The binder covers a mostly helical surface of the Arabidopsis thaliana BTB/POZ domain-containing protein At4g08455, where a hydrophobic patch is bordered by acidic side chains. All structures and binding outcomes here are computed, and none has been tested experimentally.

Target sequence: MRCISCREEYLPRNAGTCKECYVEAGETEEELKREIDDLKAKVAFLRLSSSLDHGTSSTSRSFTDVVLIASEDNAGSPPIPAHKSVLVSRSPVFKAMLENEMEESLSGTIKISDVSYDALRTFVYYLYTAEACLDEQMACDLLVMSEKYQVKHLKSYCERFLVTKLSPDNSLMTYAFAHQHNAKHVLDAALSQIVENMDKLTKREEYMELVEKDPRLIVEIYEAYLSKQVNTAAGGTSTSKTS

Starting antibody Fv: VH: EVQLVESGAEVKKPGSSVKVSCKASGGTFSSYAISWVRQAPGQGLEWMGRIIPIFGTAKYAQKFQGRVTITADESTSTAYMELSSLRSEDTAVYYCARSPLWYFKHGFDYWGQGTTVTVSS VL: QSALTQPASVSGSLGQSVTISCTGTSSDVGGHNYVSWYQQHPGKAPNLMIYDVSKRSGVSNRFSGSKSGNTASLTISGLQAEDEADYYCSSYTSSSKYVFGGGTKLTVL

Computed backbone of the complex, before any changes:
């Protein structure tokens, strides 16, 4: 009988779960409980900012004082109304823009020319709720926006999503993408994948394409590989740098 | 939503060149590759080549090596395919299609509307 | 010439199932490379139905893909009139190139 979790064979005492996977499931449950508590704290923080009206007013639905416009190609996207107080509290870039800049602060209009309407709408929704429905494309788009507007929580959220989509087949391109957009968590995950599959990946044509793009990225891969070899040689010879 | 819009239909003489554009919108251009696929009247699909904008490099099908050049301009999110030394058998619909980096090897999830290129004297 | 071999045509009656084969080599279909399937109606661009063995989001559960050795298969169950189209397989090869099959015309009887 095979364990449904780890696929290892075991005696049929537990309904498809071996003893080792049962213990690991308990440890995973505790990790998830801690993560849930962290997320609850984040939600409470966000709701404090958005619930300052206490909900006692019958008229307080929309005291918006700024609009954001996705001006990607004169498509005429609808303006997205928002509150300056929310933008400023979530983004140092919007804080600098709205507290110190004359045009955006006076006009009440922020034009953002490098995003789609759907990406901008999802970005603003995240600033209010800490929620975004991600697919692979939205995660890339919001990652770029979160870097530009320094919304670190959203950037981490997008990075965690993209890490779940990482595979050996996309690791070289994902590495280049993460390097270009300063996505440290994605970069580290892609680098780990490359190092673990180095004998296969260095033979692929995409590897040579990466060399042609920027040989310094290759140096980083090899430095990570050497660091892993040193760490796994604990208690052995510490001077073996033969390859 | 990702959308690929190609340039308009072209009529060309044998021996000339054609350059077809493919404007991508609704996504981060550095997060995917663009392929060019053609289809002659009544015939099947034929992959011509692709470019990976994040690398800036192109690969071509052997049949088109030396006649096709595929480029990309990240600042305009536009890919280009240029086919030289045109012959009558190059009469076809030319599609651009994208492969996102997370499913790079899995196929083409969005396609342009196709550009008809007619080669006749 | 196409690198992947498909039957020129297949047919089936409404409500039945059909399977379209796509045969390649160890350097494409059989080399741990991904196989995708496209549906093309006349005058339209191809539409991705299956990437590897996974169905694209929004595609009917009647479509499924499988692969064994050097052969990939697209199975369409519960045939409907709108399934009448041309079907193409493609594979990403070991040399970082894509190849298409010759196409299969599906006729719904």
């Amino acid at each position: 009988m095979r364990c449904i979790s780890c696929r290892e064979e075991y005696l049929p005492r537990n309904a498809g779960t071996c003893k080792e996977c049962y213990v690991e499931a308990g440890e995973t449950e505790e990790e998830l409980k801690r993560e849930i508590d962290d997320l609850k704290a984040k939600v409470a923080f966000l709701r404090l900012s958005s619930s300052l009206d206490h909900g006692t007013s019958s008229t307080s639905r929309s005291f918006t004082d700024v609009v954001l416009i996705a001006s990607e190609d004169n498509a005429g996207s609808p303006p997205i109304p928002a509150h300056k107080s929310v933008l400023v509290s979530r983004s140092p870039v919007f804080k600098a823009m709205l507290e110190n800049e004359m045009e955006e602060s006076l006009s009440g209009t922020i034009k953002i020319s490098d995003v789609s309407y759907d990406a901008l709408r999802t970005f603003v929704y995240y600033l209010y709720t800490a929620e975004a429905c991600l697919d692979e494309q939205m995660a890339c788009d919001l990652l770029v926006m979160s870097e530009k507007y320094q919304v670190k929580h959203l950037k981490s959220y997008c990075e965690r999503f993209l890490v779940t989509k990482l595979s050996p087949d996309n690791s070289l391109m994902t590495y280049a993408f993460a390097h270009q957009h300063n996505a440290k968590h994605v970069l580290d995950a892609a680098l780990s994948q490359i190092v673990e599959n180095m004998d296969k990946l260095t033979k692929r044509e995409e590897y040579m394409e990466l060399v042609e793009k920027d040989p310094r990225l290759i140096v980083e891969i090899y430095e990570a590989y050497l660091s892993k070899q040193v760490n796994t040689a604990a208690g052995g010879t510490s001077t073996s740098k033969t390859s | 939503e990702v959308q690929l819009v190609e340039s308009g239909a072209e009529v060309k003489k044998p021996g000339s060149s054609v350059k077809v554009s493919c404007k991508a919108s609704g996504g981060t251009f550095s997060s995917y590759a663009i392929s060019w696929v053609r289809q002659a009247p009544g015939q099947g699909l034929e992959w011509m080549g692709r470019i990976i904008p994040i690398f800036g490099t192109a690969k071509y099908a052997q049949k088109f090596q030396g006649r096709v050049t595929i480029t990309a301009d990240e600042s305009t999110s536009t890919a280009y395919m240029e086919l030289s030394s045109l012959r009558s058998e190059d009469t076809a619909v030319y599609y651009c299609a994208r492969s996102p980096l997370w499913y790079f090897k899995h196929g083409f999830d969005y396609w342009g509307q196709g550009t008809t290129v007619t080669v006749s004297s | 010439q196409s690198a992947l071999t498909q039957p020129a045509s297949v047919s089936g009656s409404l409500g039945q199932s059909v399977t379209i084969s796509c045969t390649g080599t160890s350097s494409d279909v059989g080399g741990h490379n991904y196989v995708s399937w496209y549906q093309q109606h006349p005058g339209k661009a191809p539409n991705l139905m299956i990437y590897d063995v996974s169905k694209r989001s929004g595609v009917s559960n009647r479509f499924s893909g499988s692969k064994s050795g050097n052969t990939a298969s697209l199975t369409i169950s519960g045939l409907q009139a709108e399934d009448e189209a041309d079907y193409y397989c493609s594979s990403y090869t070991s040399s970082s190139k894509y190849v298409f099959g010759g196409g299969t015309k599906l006729t719904v009887l």

Binder residues carry H: (heavy chain) or L: (light chain), and target residues have no prefix. Numbering is sequential along each chain rather than by an antibody scheme. Initially, CDR-H2 and CDR-H3 cover Met173 and Phe177, while H:Arg50, H:Lys59 and H:Lys105 form salt bridges with Glu209, Glu205 and Asp169. Each step is made on, and compared with, the baseline, meaning the best design so far.

## Step 1

H:tryptophan 102 to phenylalanine with H:glycine 107 to alanine is predicted to be indistinguishable from the baseline. The smaller ring leaves Glu136 and Gln137, keeps Cys140 and settles against Asn170, Met173, Thr174 and Phe177. Hydrogen bonds lost by H:Ser31 and H:Tyr103 may offset this packing. H:107 has no stable target contact either way. Neither edit is kept.

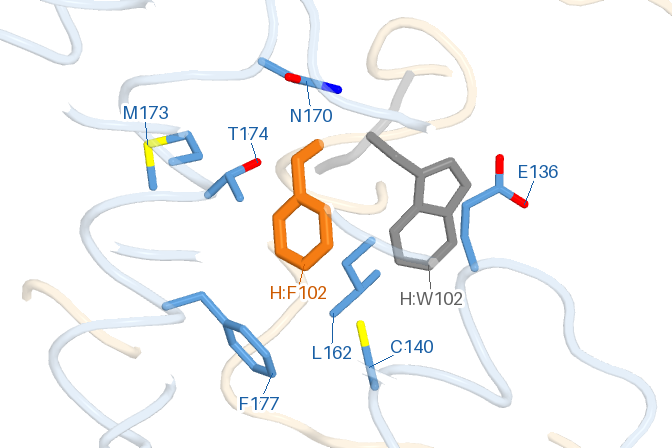
H:tryptophan 102 to phenylalanine near Cys140 and Met173, with the old side chain gray, the new one orange and target residues blue. The close-ups each come from a single predicted structure, whose polar contacts are dashed; only those that persist from model to model count as bonds in the text.

## Step 2

H:serine 30 to glutamine, H:leucine 101 to tyrosine and H:phenylalanine 104 to methionine are expected to make binding neither tighter nor looser. The longer H:Gln30 hydrogen-bonds to Gln180 as well as His181, but H:Tyr101 gives up Thr174 and Phe177, possibly an even trade. Both CDR-H3 positions still touch Met173. The baseline stands.

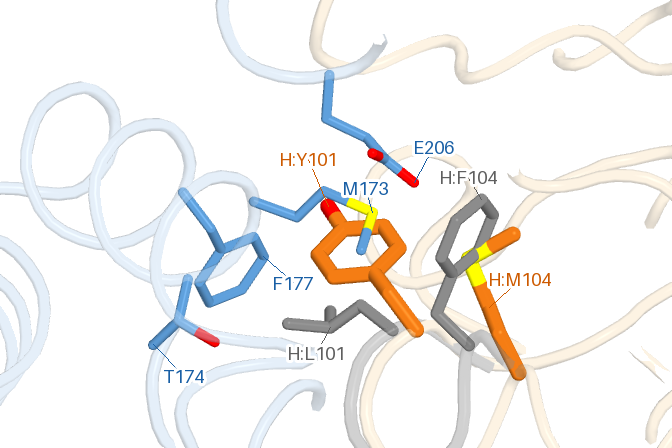
H:leucine 101 to tyrosine and H:phenylalanine 104 to methionine near Met173 and Phe177.

## Step 3

The variant with H:alanine 33 to tyrosine, H:tryptophan 102 to phenylalanine and L:tyrosine 98 to tryptophan gains slightly in predicted affinity. H:Phe102 keeps Cys140, exchanges Glu136 and Gln137 for Leu162, Lys165 and Thr174, and bonds to Asn170 through its backbone. These surroundings may suit a nonpolar ring better. The other edited residues make no lasting target contact, though indirect contributions remain possible. All three edits enter the baseline.

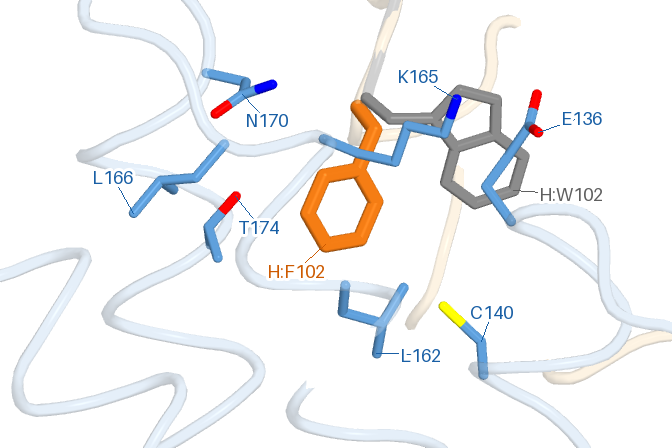
H:tryptophan 102 to phenylalanine among Cys140, Leu162, Lys165 and Thr174.

## Step 4

Following H:leucine 101 to valine, modelled binding is reduced. Leucine lies against Met173 and Phe177, whereas valine touches Met173 and Thr174, and the backbone of H:Ile54 loses its bond to Lys213. Valine may be too small to fill this site. Losing Phe177 need not be the whole cause, since the tyrosine variant in step 2 tolerates that loss. Leucine stays.

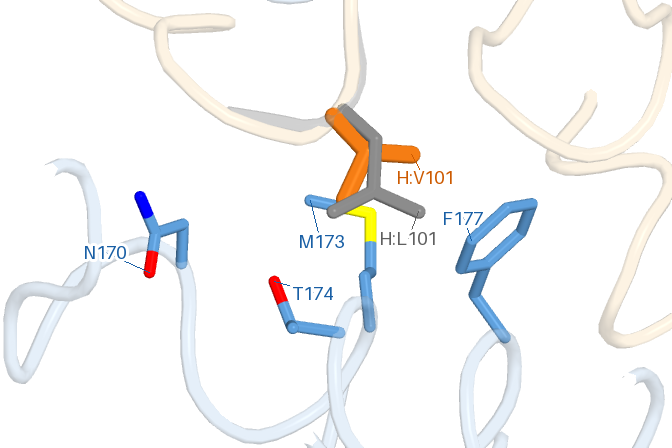
H:leucine 101 to valine beside Met173, Thr174 and Phe177.

## Step 5

If H:glycine 27 to glutamine and H:threonine 28 to asparagine are introduced, binding is predicted to weaken. H:Thr28 hydrogen-bonds to Asp141 through both backbone and side chain. Asparagine instead rests against Asp141 and Val144 and bonds to the Cys140 backbone, while H:Gln27 only grazes Asp114 to Ser116. Losing the bonds to the carboxylate, or glycine's flexibility, may explain the decline. Both edits are discarded.

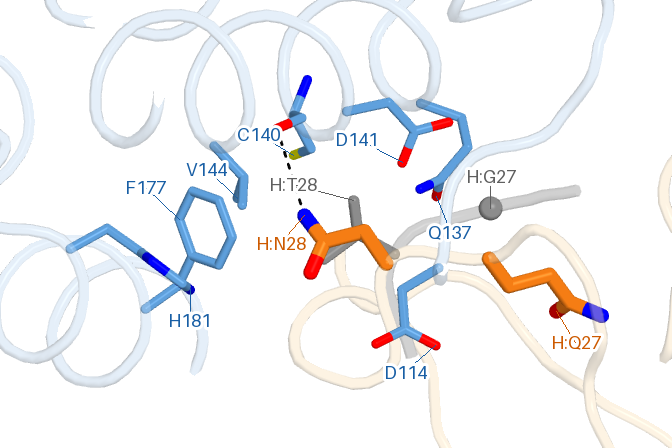
H:glycine 27 to glutamine and H:threonine 28 to asparagine near Cys140, Asp141 and Val144.

## Step 6

H:tyrosine 33 to threonine with L:serine 94 to aspartate is predicted to bind more tightly than the baseline. Unlike tyrosine, the compact threonine packs against Met173, and H:Phe55, H:Phe102 and L:Tyr92 add packing with Leu172, Asn170 and Glu206, respectively. Neither residue at L:94 holds a target contact, but this step cannot separate the edits' effects. Both are carried forward.

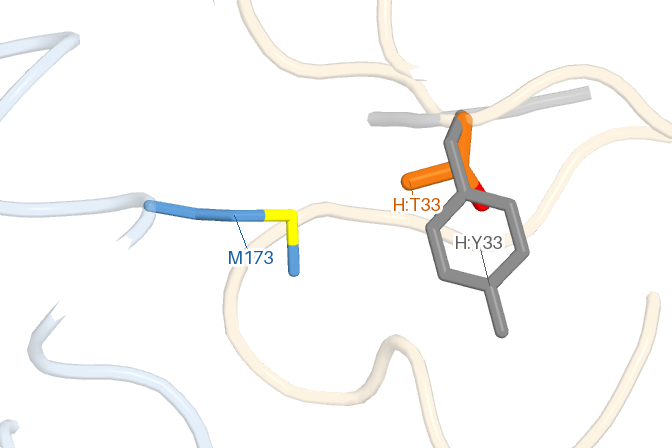
H:tyrosine 33 to threonine beside Met173.

## Step 7

H:serine 99 to asparagine and H:leucine 101 to isoleucine are expected to leave binding much as it is. Isoleucine, equal to leucine in size, retains Met173 and Phe177 but not Thr174. H:99 does not engage the target in either form. Hydrogen bonds to Gln137 and Asp169 lapse elsewhere without evident net cost. The baseline is unchanged.

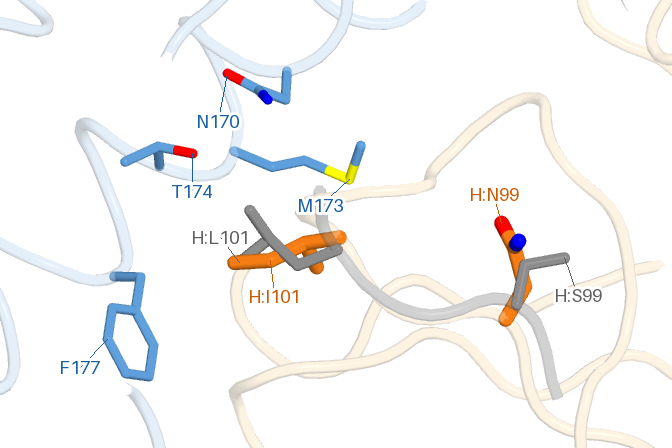
H:serine 99 to asparagine and H:leucine 101 to isoleucine, with Met173 and Phe177.

## Step 8

The variant with H:glycine 107 to alanine and L:aspartate 94 to serine loses predicted affinity. Neither position touches the target consistently, so direct contacts do not explain this. Elsewhere, backbone hydrogen bonds appear while side-chain contacts with Gln137, Leu172 and Glu205 disappear. The tolerance of H:Ala107 in step 1 tentatively implicates the lost aspartate. Neither edit is kept.

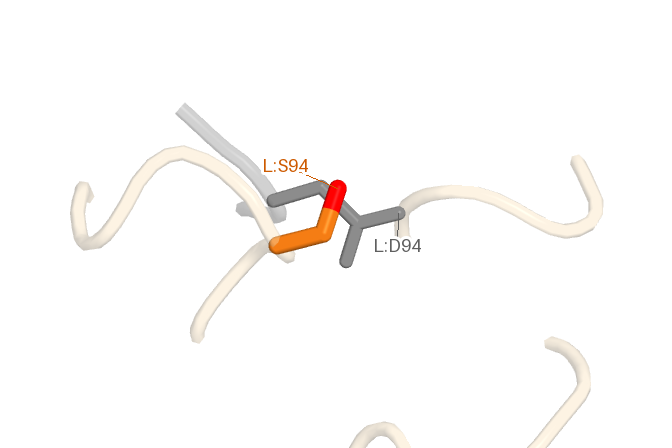
L:aspartate 94 to serine, with no target residue near enough to draw.

## Step 9

After H:serine 99 to asparagine, H:phenylalanine 104 to tyrosine and L:lysine 55 to arginine, computed binding is essentially unaltered. H:Tyr104 preserves the packing against Met173 and Glu206 and adds hydrogen bonds to Glu206 and the Asp169 backbone. These may merely repay the cost of removing water from the hydroxyl. The other edited residues form no stable target contacts, and the baseline stands.

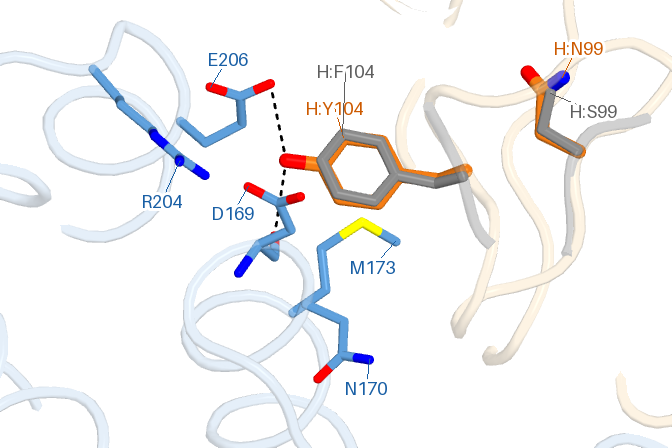
H:phenylalanine 104 to tyrosine and H:serine 99 to asparagine, with Asp169, Met173 and Glu206.

## Step 10

If H:lysine 59 to arginine, H:leucine 101 to isoleucine and L:aspartate 94 to glutamate are introduced, binding is predicted to improve. Arginine keeps the Glu205 salt bridge and adds one to Glu212, plausibly because its broad guanidinium group suits clustered carboxylates. H:Ile101 again holds Met173 and Phe177 without Thr174, and the longer L:Glu94 just reaches Arg204. No edit can be credited alone, and all join the baseline.

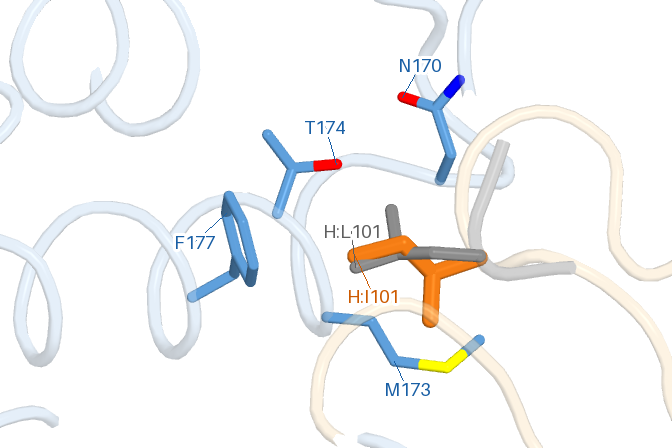
H:leucine 101 to isoleucine against Met173 and Phe177.

## Step 11

The combination of H:glycine 56 to aspartate, H:phenylalanine 104 to tyrosine and L:glutamate 94 to aspartate is predicted to match the baseline. Tyrosine again bonds to Asp169 and Glu206, while neither new aspartate engages the target. Lost bonds from H:Ile54 to Lys213 and from L:Ser96 to Glu205 may cancel any benefit. The edits are dropped.

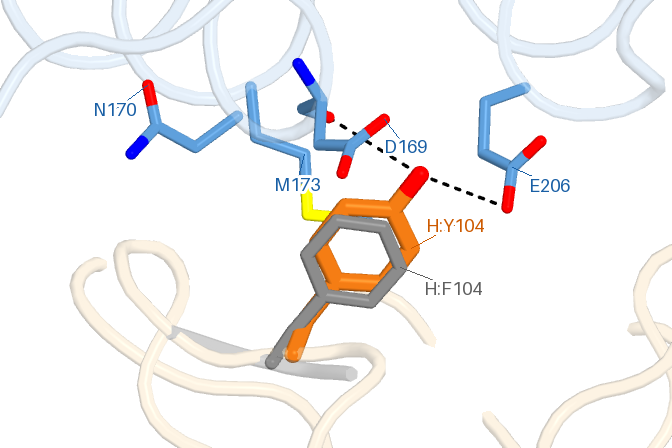
H:phenylalanine 104 to tyrosine near Asp169, Met173 and Glu206.

## Step 12

H:phenylalanine 104 to tyrosine and L:lysine 97 to arginine are expected to make the binder neither tighter nor looser. Tyrosine forms the same bonds, and arginine, unlike lysine, brushes Glu205, but L:Ser96 again loses its bond to the Glu205 backbone. The baseline remains.

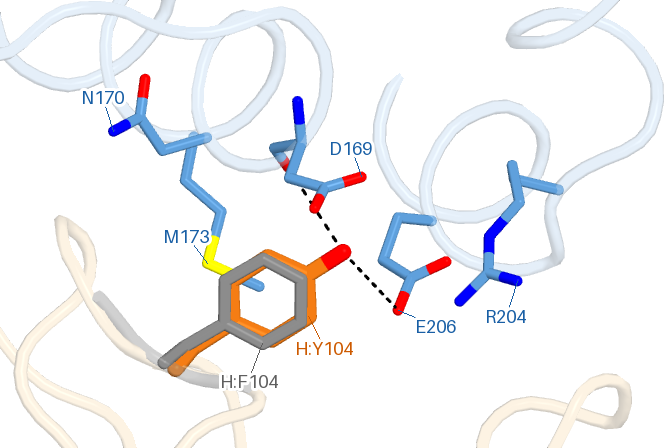
H:phenylalanine 104 to tyrosine with Asp169, Arg204 and Glu206.

## Step 13

The variant with H:threonine 33 to valine, H:phenylalanine 104 to tyrosine and L:glutamate 94 to aspartate keeps its predicted affinity. Nonpolar valine packs against Met173, which threonine only skims in this baseline. H:Tyr104 bonds to Arg204 and Glu206, but L:Asp94 no longer reaches Arg204 and L:Ser96 releases Arg204 and Glu205, suggesting another even exchange. Nothing is carried forward.

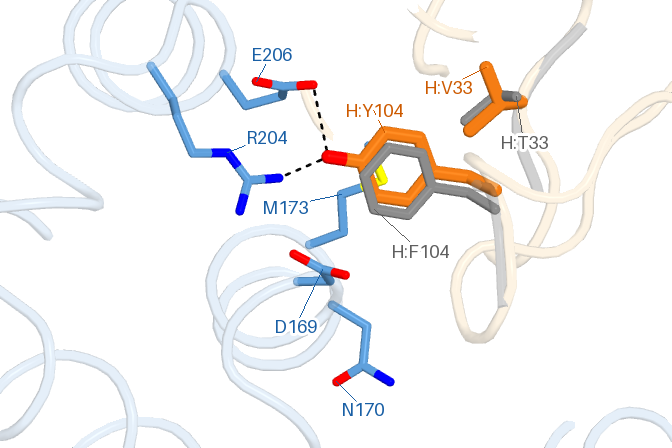
H:threonine 33 to valine and H:phenylalanine 104 to tyrosine near Met173, Arg204 and Glu206.

## Step 14

Following H:phenylalanine 104 to tyrosine, L:glutamate 94 to aspartate and L:lysine 97 to arginine, modelled binding stays about the same. Tyrosine's bonds to Asp169 and Glu206 again accompany loss of the bond between L:Ser96 and Glu205. L:Asp94 and L:Arg97 make only glancing contact with Arg204 and Glu205. The edits are not adopted.

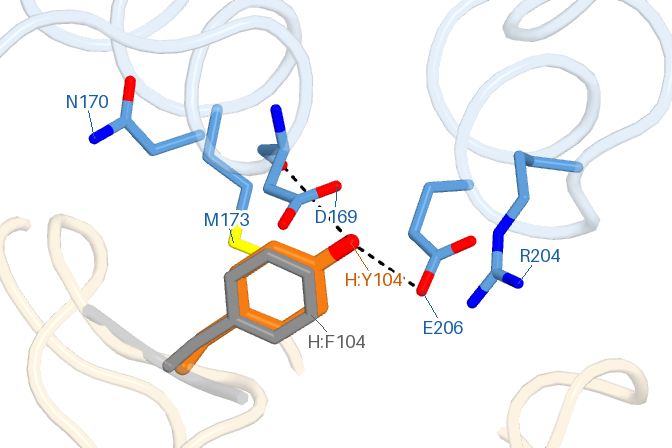
H:phenylalanine 104 to tyrosine beside Asp169, Met173 and Glu206.

## Final design

The best design comes from step 10 and is predicted to bind far better than the start, with a confidently modelled interface. Its new residues are H:Thr33, H:Arg59, H:Ile101, H:Phe102, L:Glu94 and L:Trp98.

Final sequence: VH: EVQLVESGAEVKKPGSSVKVSCKASGGTFSSYTISWVRQAPGQGLEWMGRIIPIFGTARYAQKFQGRVTITADESTSTAYMELSSLRSEDTAVYYCARSPIFYFKHGFDYWGQGTTVTVSS VL: QSALTQPASVSGSLGQSVTISCTGTSSDVGGHNYVSWYQQHPGKAPNLMIYDVSKRSGVSNRFSGSKSGNTASLTISGLQAEDEADYYCSSYTESSKWVFGGGTKLTVL

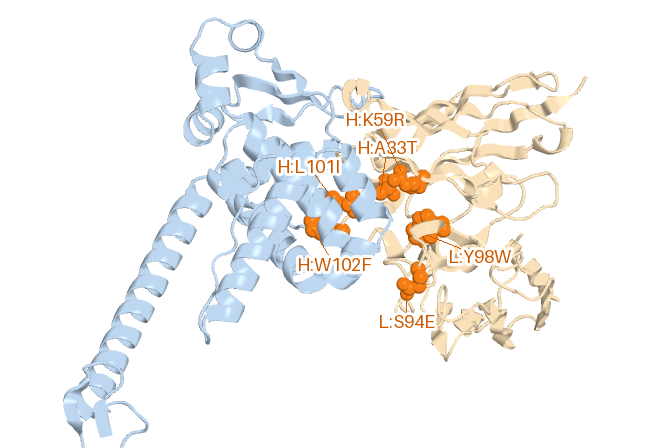
The final complex, with the target pale blue, the binder pale orange and side chains that differ from the start as orange spheres.

The predictions favor hydrophobic coverage around Met173 and Phe177 by H:Ile52, H:Ile54, H:Phe55 and H:Phe104, with leucine or isoleucine at H:101 and compact threonine or valine at H:33. Phenylalanine at H:102 extends this toward Cys140 and Leu162. The acidic rim is matched by hydrogen bonding from H:Thr28 and positive charges at H:50, H:59 and H:105. An acidic residue at L:94 also appears favored, although every retained edit is supported only in combination.

The predictions argue against shrinking H:101 to valine, replacing the H:Gly27 and H:Thr28 pair with amide side chains, or combining H:Ala107 with L:Ser94. Extra hydrogen bonds from tyrosine at H:104 bring no predicted gain in any combination tried.